Designing a minibinder for AsnC

The target is the regulatory protein AsnC from Burkholderiales.

Target sequence: MDTLDQNLLGLLRADARMSVATLAKKLDVSRGTIDNRIRKLEERGIILGYTVRLRPEVETEDIVAWMSIAVEGHETRKIVSLLMGEPSVAGLHDTNGRWDLLAELRVPTIDQLSEVLDRLRTLKGIAATETSIHLKTFKAL

Starting binder: SIEREIEKVARFLREEYGLRNIKPKIEYYEYDIFVTLEATDKDGEQFEIFLRADRKTEKLKQANMVDENNNFRPLAVLYGDRIVYIPR

The two are predicted to dock like this:
């Protein structure tokens, strides 16, 4: 990945709907170059996808939960790798204290949350979990 | 098959990262197959590679590599319905 790709990604991070014409002008390359670079970044899995951020009032229906995980022995790497691939895991962090990991879960329904938790709890190497479901959000960053 | 998927990842590791001595361990779960590959580079640094595949189709869904310093690097991810290998 070269300097042009890095600059292109930076512009897209700020505004993913920036036109190809504007991108080409800002990066001093042809529109065709921009189109090809974006396509290749998508095909190579550098760009995994695009999304929208919504106002909280319009944001509907995701159940959000924080799951603390204690991992036994040397299984932490396996558990991290598995959780990195779980679509419902929106964030994953190494933590200090009695817990080893904190996973931030987002799913559309409580049934789907239950299915995710059941699946994760049966994995070898998990010593304990504690899940806190967000009921109302009073302030978000 | 899961064996074919493991060979694809192993070939990618040898070609892209120069890894050798690749040893798999396969675990079957209800919805997934997990494979742990142990490997080393020419300097003797140890790597673990974690694969996840669909239990029914046995097609690869994800692969990550972890070095001795706990740096996780994605090797393969799903893009739409296709697995995409991420070059070094």
């Amino acid at each position: 990945m070269d300097t042009l790709d890095q600059n292109l990604l930076g512009l897209l991070r700020a505004d993913a709907r920036m036109s190809v014409a504007t991108l080409a002008k800002k990066l001093d390359v042809s529109r065709g170059t921009i189109d090809n670079r974006i396509r290749k970044l998508e095909e190579r899995g550098i760009i995994l996808g695009y999304t929208v951020r919504l106002r909280p009032e319009v944001e509907t229906e995701d159940i959000v939960a924080w799951m603390s995980i204690a991992v036994e022995g040397h299984e932490t790497r396996k558990i991290v790798s598995l959780l990195m691939g779980e679509p419902s895991v929106a964030g994953l962090h190494d933590t200090n204290g009695r817990w080893d990991l904190l996973a931030e879960l987002r799913v559309p329904t409580i049934d789907q949350l239950s299915e995710v938790l059941d699946r994760l709890r049966t994995l070898k190497g998990i010593a304990a979990t504690e899940t806190s479901i967000h009921l109302k959000t009073f302030k978000a960053l | 098959s899961i064996e074919r998927e493991i060979e694809k990842v192993a070939r990618f590791l040898r070609e892209e990262y120069g890894l050798r001595n690749i040893k798999p361990k396969i675990e079957y779960y209800e919805y997934d197959i997990f494979v742990t590959l142990e490997a080393t580079d020419k300097d003797g640094e140890q790597f673990e590679i974690f694969l996840r595949a669909d239990r029914k189709t046995e097609k690869l869904k994800q692969a990550n590599m972890v070095d001795e310093n706990n740096n996780f690097r994605p090797l393969a991810v799903l893009y739409g319905d296709r697995i995409v290998y991420i070059p070094r």

Every structure and binding effect here is a computed prediction, not a measurement.

Step 1. Q: Is the binder change F72Y predicted to improve on the starting design? A: No, they are roughly equal. The strand residue F72 lies against target R77, V80, S81 and M84, and tyrosine keeps all but S81. Binder Y31 gains contact with target R119, while binder E68 loses its backbone hydrogen bond to target R77. The added hydroxyl brings no evident benefit.

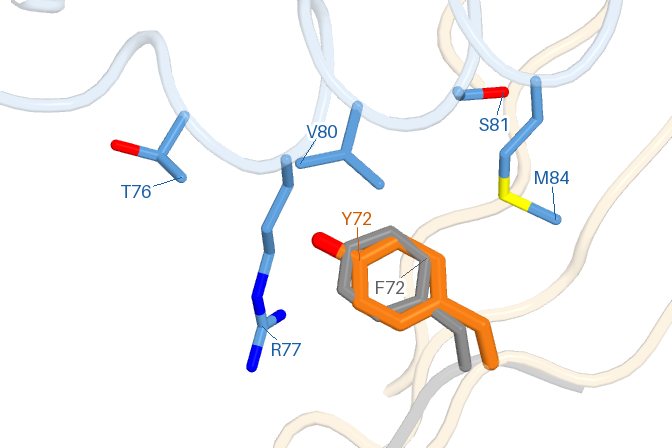
F72Y near target T76, R77, V80, S81 and M84, with the old side chain gray, the new one orange and target residues blue. Here and below, any dashes link polar atoms that lie close in one sampled model; the description keeps to bonds found in a majority of the models.

Step 2. Q: I can only afford variants with better predicted binding. Does Y31K qualify? A: It doesn't; predicted binding is flat. This loop tyrosine only grazes target R119, and lysine finds no lasting partner, so there is apparently little to lose.

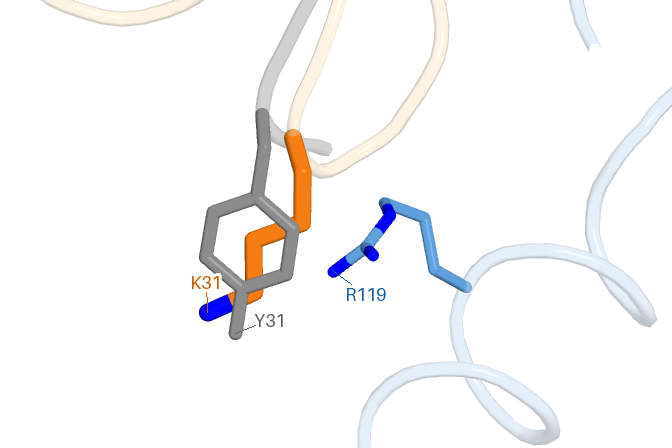
Y31K beside target R119.

Step 3. Q: Judge R52F/F72Y: does predicted binding drop? A: No, it climbs, and this becomes the running best. Strand residue 52 trades a hydrogen bond to the target's G85 backbone for ring contacts with target S81 and L82. Y72 behaves as before, binder E68 again loses its bond, and binder D32 gains a salt bridge to target R119. Since F72Y alone makes little difference, R52F is the likely cause, perhaps by covering the nonpolar L82.

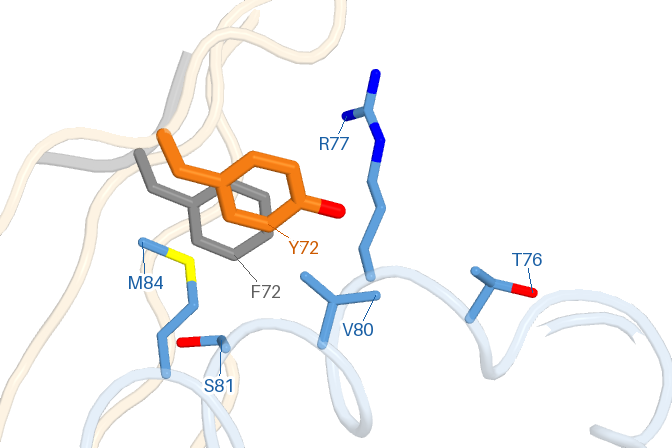
F72Y among target T76, R77, V80, S81 and M84.

Step 4. Q: Is D67Y/V84H predicted to improve on the running best? A: No, it is a step backward. On its strand, Y67 loses the backbone hydrogen bond that D67 makes to target R77. On another, H84 gives up valine's contact with target G45. Binder Q62 gains a bond to the target's G85 backbone, but binder Y29 and N70 let go of target L123 and R77, respectively. Either change could be responsible.

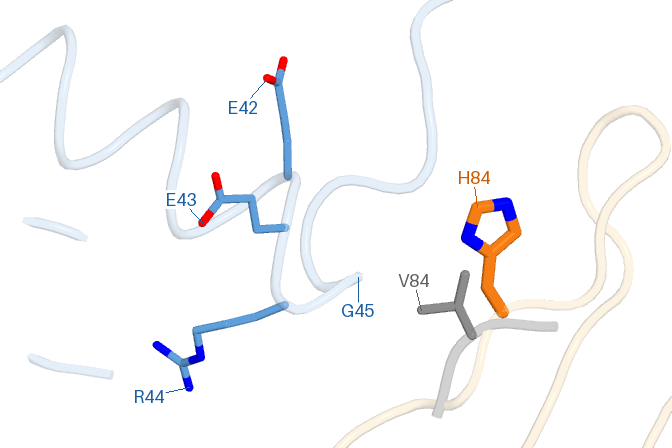
V84H near target E42, E43, R44 and G45.

Step 5. Q: Does V66L make the cut for stronger predicted binding? A: It doesn't; predicted binding falls sharply. The strand residue V66 rests against target R77, and with leucine the binder can no longer be placed reliably. The spot may be too tight for a longer side chain, or may need valine's preference for strands.

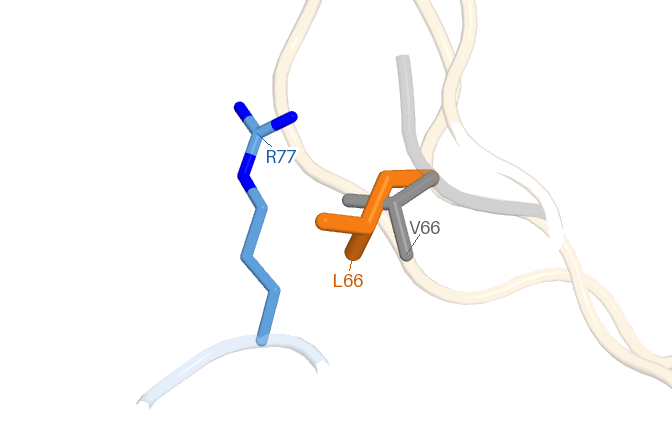
V66L by target R77, with the variant laid onto the earlier design's pose.

Step 6. Q: Does modelled binding drop with E30A? A: No, it holds steady. The loop glutamate only brushes target T122, whereas alanine settles against it, and binder Q62 gains a bond to the target's G85 backbone. These gains seem too minor to matter, and the running best stands.

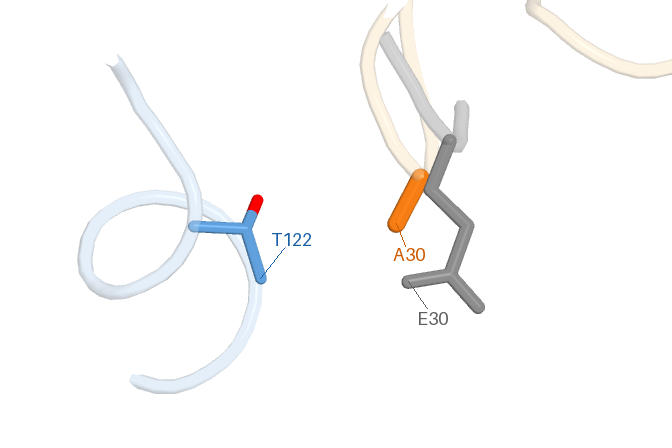
E30A beside target T122.

Step 7. Q: Would you expect D67W to improve on the running best? A: No, the prediction is a large step backward. The binder has no convincing placement on the target. D67 bonds to target R77 through its backbone, yet both aromatic replacements appear in poorer designs. A bulky ring may disturb the local backbone, or aspartate's charge may help near the arginine.

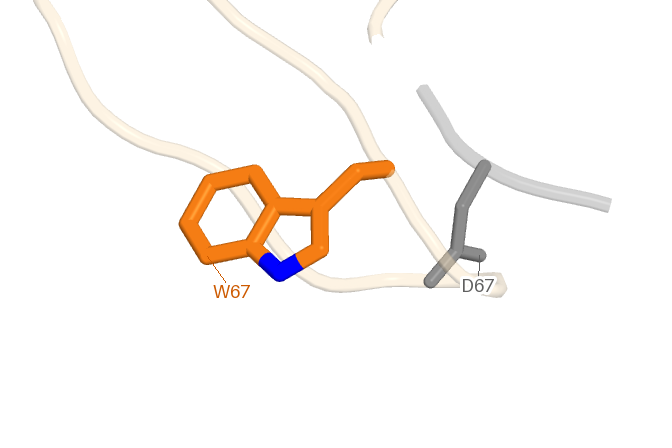
D67W, with no target residue close enough to draw.

Step 8. Q: My budget covers only predicted gains. Does Y29D/E48H qualify? A: It doesn't; predicted binding goes down. In the binder's loop, Y29 lies against target L123 and K124, while the short aspartate merely skims target T122. On a strand, H48 loses the salt bridge from E48 to target R77. Both losses are plausible causes, and this step cannot separate them.

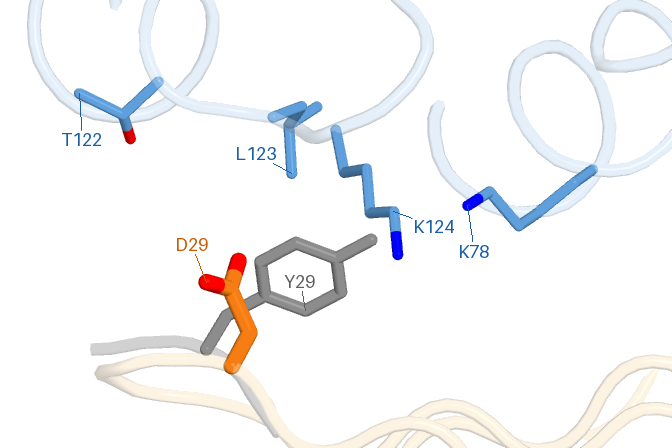
Y29D near target K78, T122, L123 and K124.

Step 9. Q: Consider V77R in the binder: does predicted binding drop? A: No, it climbs, and the change is carried forward. Valine on this strand has only a glancing contact with target L48, and arginine just reaches target M84 and G85. Binder Q62 gains a hydrogen bond to the target's G85 backbone, but that also happens in step 6 without benefit. The contacts do not clearly explain the gain.

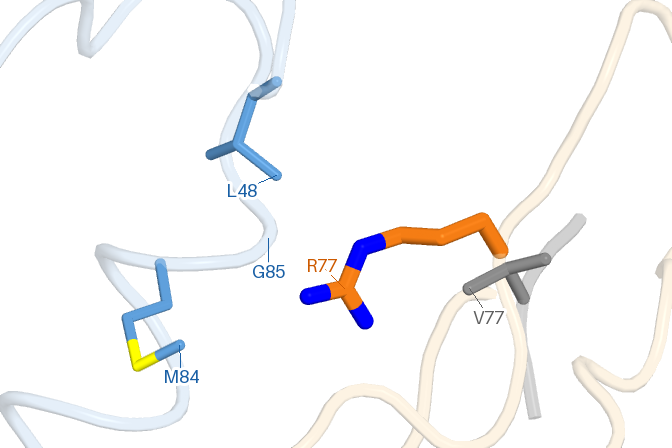
Binder V77R near target L48, M84 and G85.

Step 10. Q: Is D32Q a predicted improvement on the running best? A: No, a step backward. This strand position loses its salt bridge to target R119, and glutamine instead bonds to the target's L82 backbone and touches G85. The binder shifts, with its Y29, F34 and F52 leaving target K124, L123 and S81, respectively, for other partners. A hold on R119 probably helps keep the binder in position.

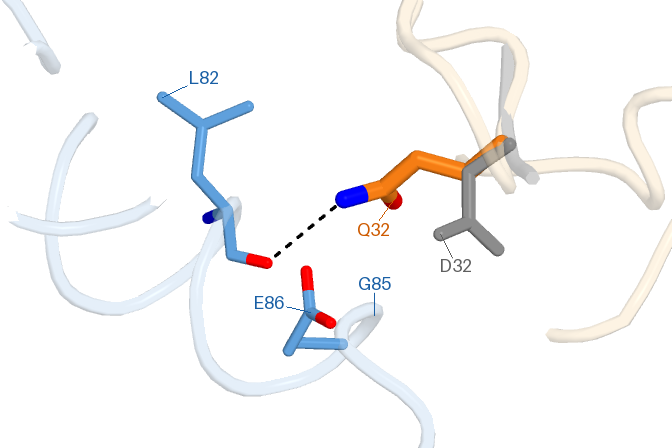
D32Q near target L82, G85 and E86, with the old binder laid onto the new pose.

Step 11. Q: If only better predicted binders are worth making, does E27V qualify? A: It doesn't; predicted binding plunges. E27, on the binder's first strand, forms a salt bridge with target K78. Valine offers neither the charge nor the reach, and no dependable binding arrangement emerges. That suggests the charge pair is an anchor.

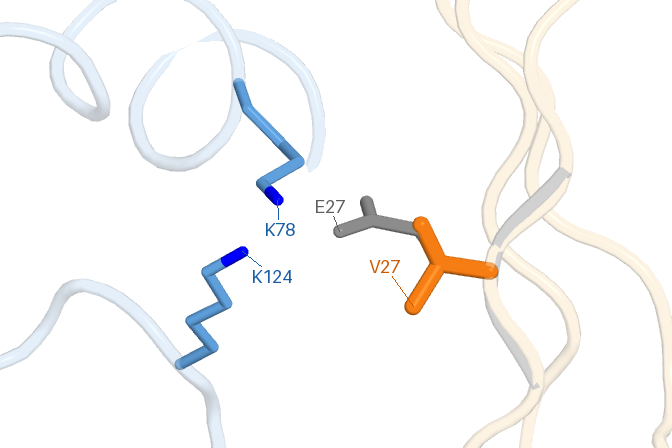
E27V near target K78 and K124, with the variant laid onto the earlier design's pose.

Step 12. Q: Judge F34I: does computed binding fall? A: No, it rises, giving a new running best. The strand residue F34 contacts target K78 and L123, and isoleucine keeps only K78. Binder Y29 now hydrogen-bonds to that lysine. Binder Q62 moves its bond from the target's G85 backbone to that of S81, while binder N64 loses a bond to S81. The smaller side chain may let its neighbors settle better around target K78.

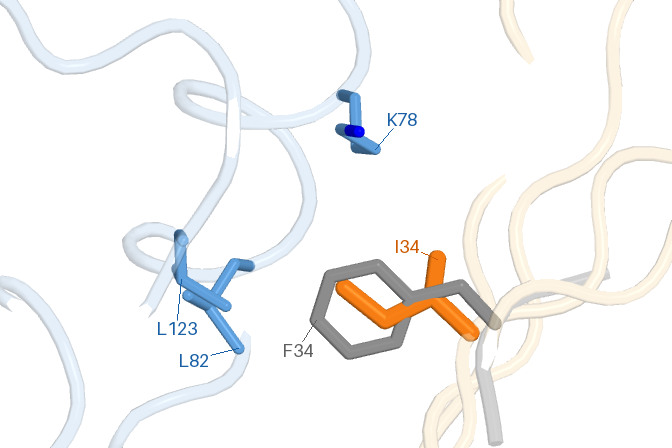
F34I among target K78, L82 and L123.

Step 13. Q: Is Y29E/V84I predicted to beat the running best? A: No, they are about level. Glutamate turns tyrosine's hydrogen bond with target K78 into a salt bridge, keeps contact with target L123 and K124, and bonds to the K124 backbone. Binder residue 84 has no persistent target contact either way. Binder F52 gains target K78, while binder Q62 loses its bond to target S81. Glutamate seems long enough to stand in for tyrosine.

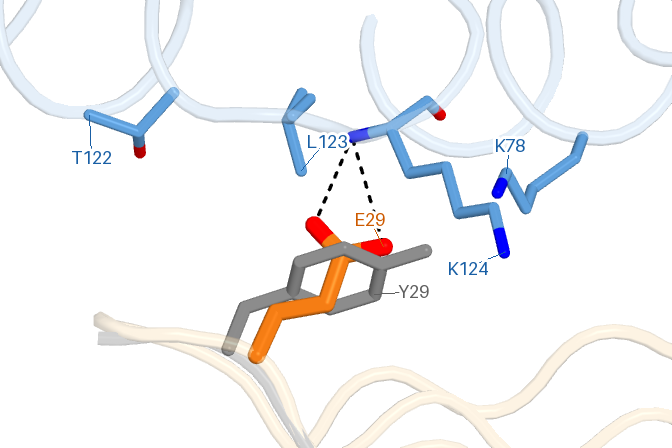
Y29E among target K78, T122, L123 and K124.

Step 14. Q: Does Y29E/N70D earn a place in a budget reserved for predicted gains? A: It doesn't; predicted binding is flat. E29 again pairs with target K78, and on a strand D70 replaces asparagine's hydrogen bond to target R77 with a salt bridge. Both target residues already have acidic partners, binder E27 and E48, so further charge may add little.

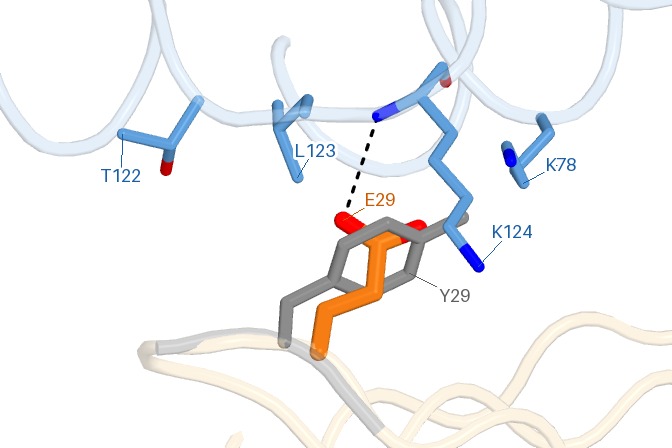
Y29E near target K78, T122, L123 and K124.

Step 15. Q: Does D32Y lower predicted binding? A: No, it holds steady. The salt bridge to target R119 goes, but tyrosine hydrogen-bonds to that arginine and lies against both it and target L82. Binder Y29 loses its bond to target K78. Set beside step 10, this suggests that holding R119 matters more than carrying a negative charge.

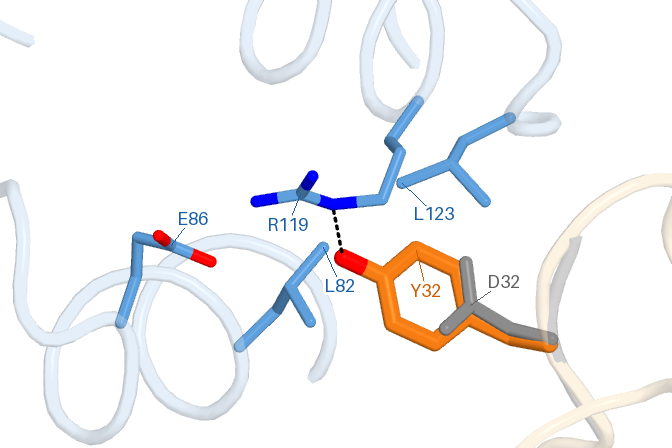
D32Y near target L82, E86, R119 and L123, with the old binder laid onto the new pose.

Step 16. Q: Is F52L expected to improve on the running best? A: No, it is a step backward. Leucine keeps target L82 but loses S81. Binder Y29 and Q62 lose their hydrogen bonds to target K78 and S81, and new contacts, including a bond from binder N64 to target S81, apparently do not compensate. The broad ring seems to cover this stretch of helix better than either leucine or arginine.

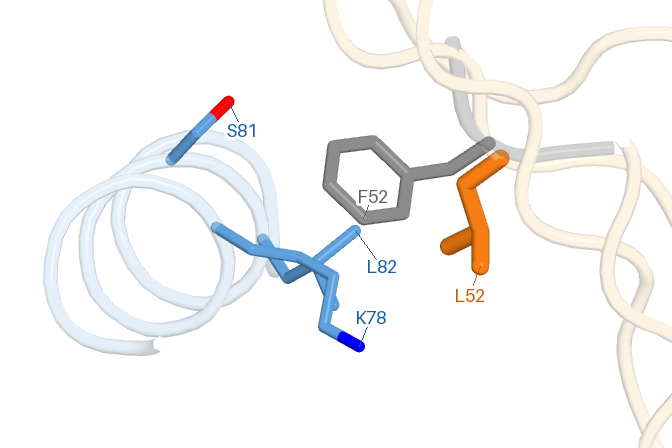
F52L near target K78, S81 and L82.

The best design overall comes from step 12. It carries F34I/R52F/F72Y/V77R and is predicted to bind far better than the starting design, with a confidently modelled interface.

Final binder: SIEREIEKVARFLREEYGLRNIKPKIEYYEYDIIVTLEATDKDGEQFEIFLFADRKTEKLKQANMVDENNNYRPLARLYGDRIVYIPR

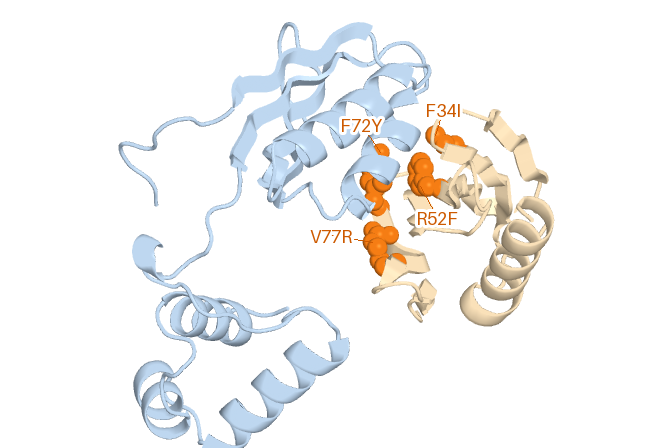
The final complex, with the target pale blue, the binder pale orange and the side chains that differ from the start as orange spheres.

The predictions favor a binder whose strands cover the target's helix from R77 to G85 and partner its positive residues. Target K78 pairs with binder E27, and target R77 is held by binder E48, N70 and the D67 backbone. Binder position 32 needs a side chain that engages target R119, such as aspartate or tyrosine. At binder 29, tyrosine or glutamate can span target K78 and L123.

For nonpolar contacts, the predictions favor phenylalanine at binder 52 over target S81 and L82, isoleucine at 34 and valine at 66. Either phenylalanine or tyrosine serves at binder 72, beside an untested F50. Arginine is preferred to valine at binder 77, for unclear reasons, while the loop changes tried at 30 and 31 matter little.

The predictions argue against stripping the acid from binder 27, enlarging 66 or 67, placing glutamine at 32 or shrinking 52 to leucine. Extra salt bridges to the already partnered target R77 and K78 bring no predicted gain.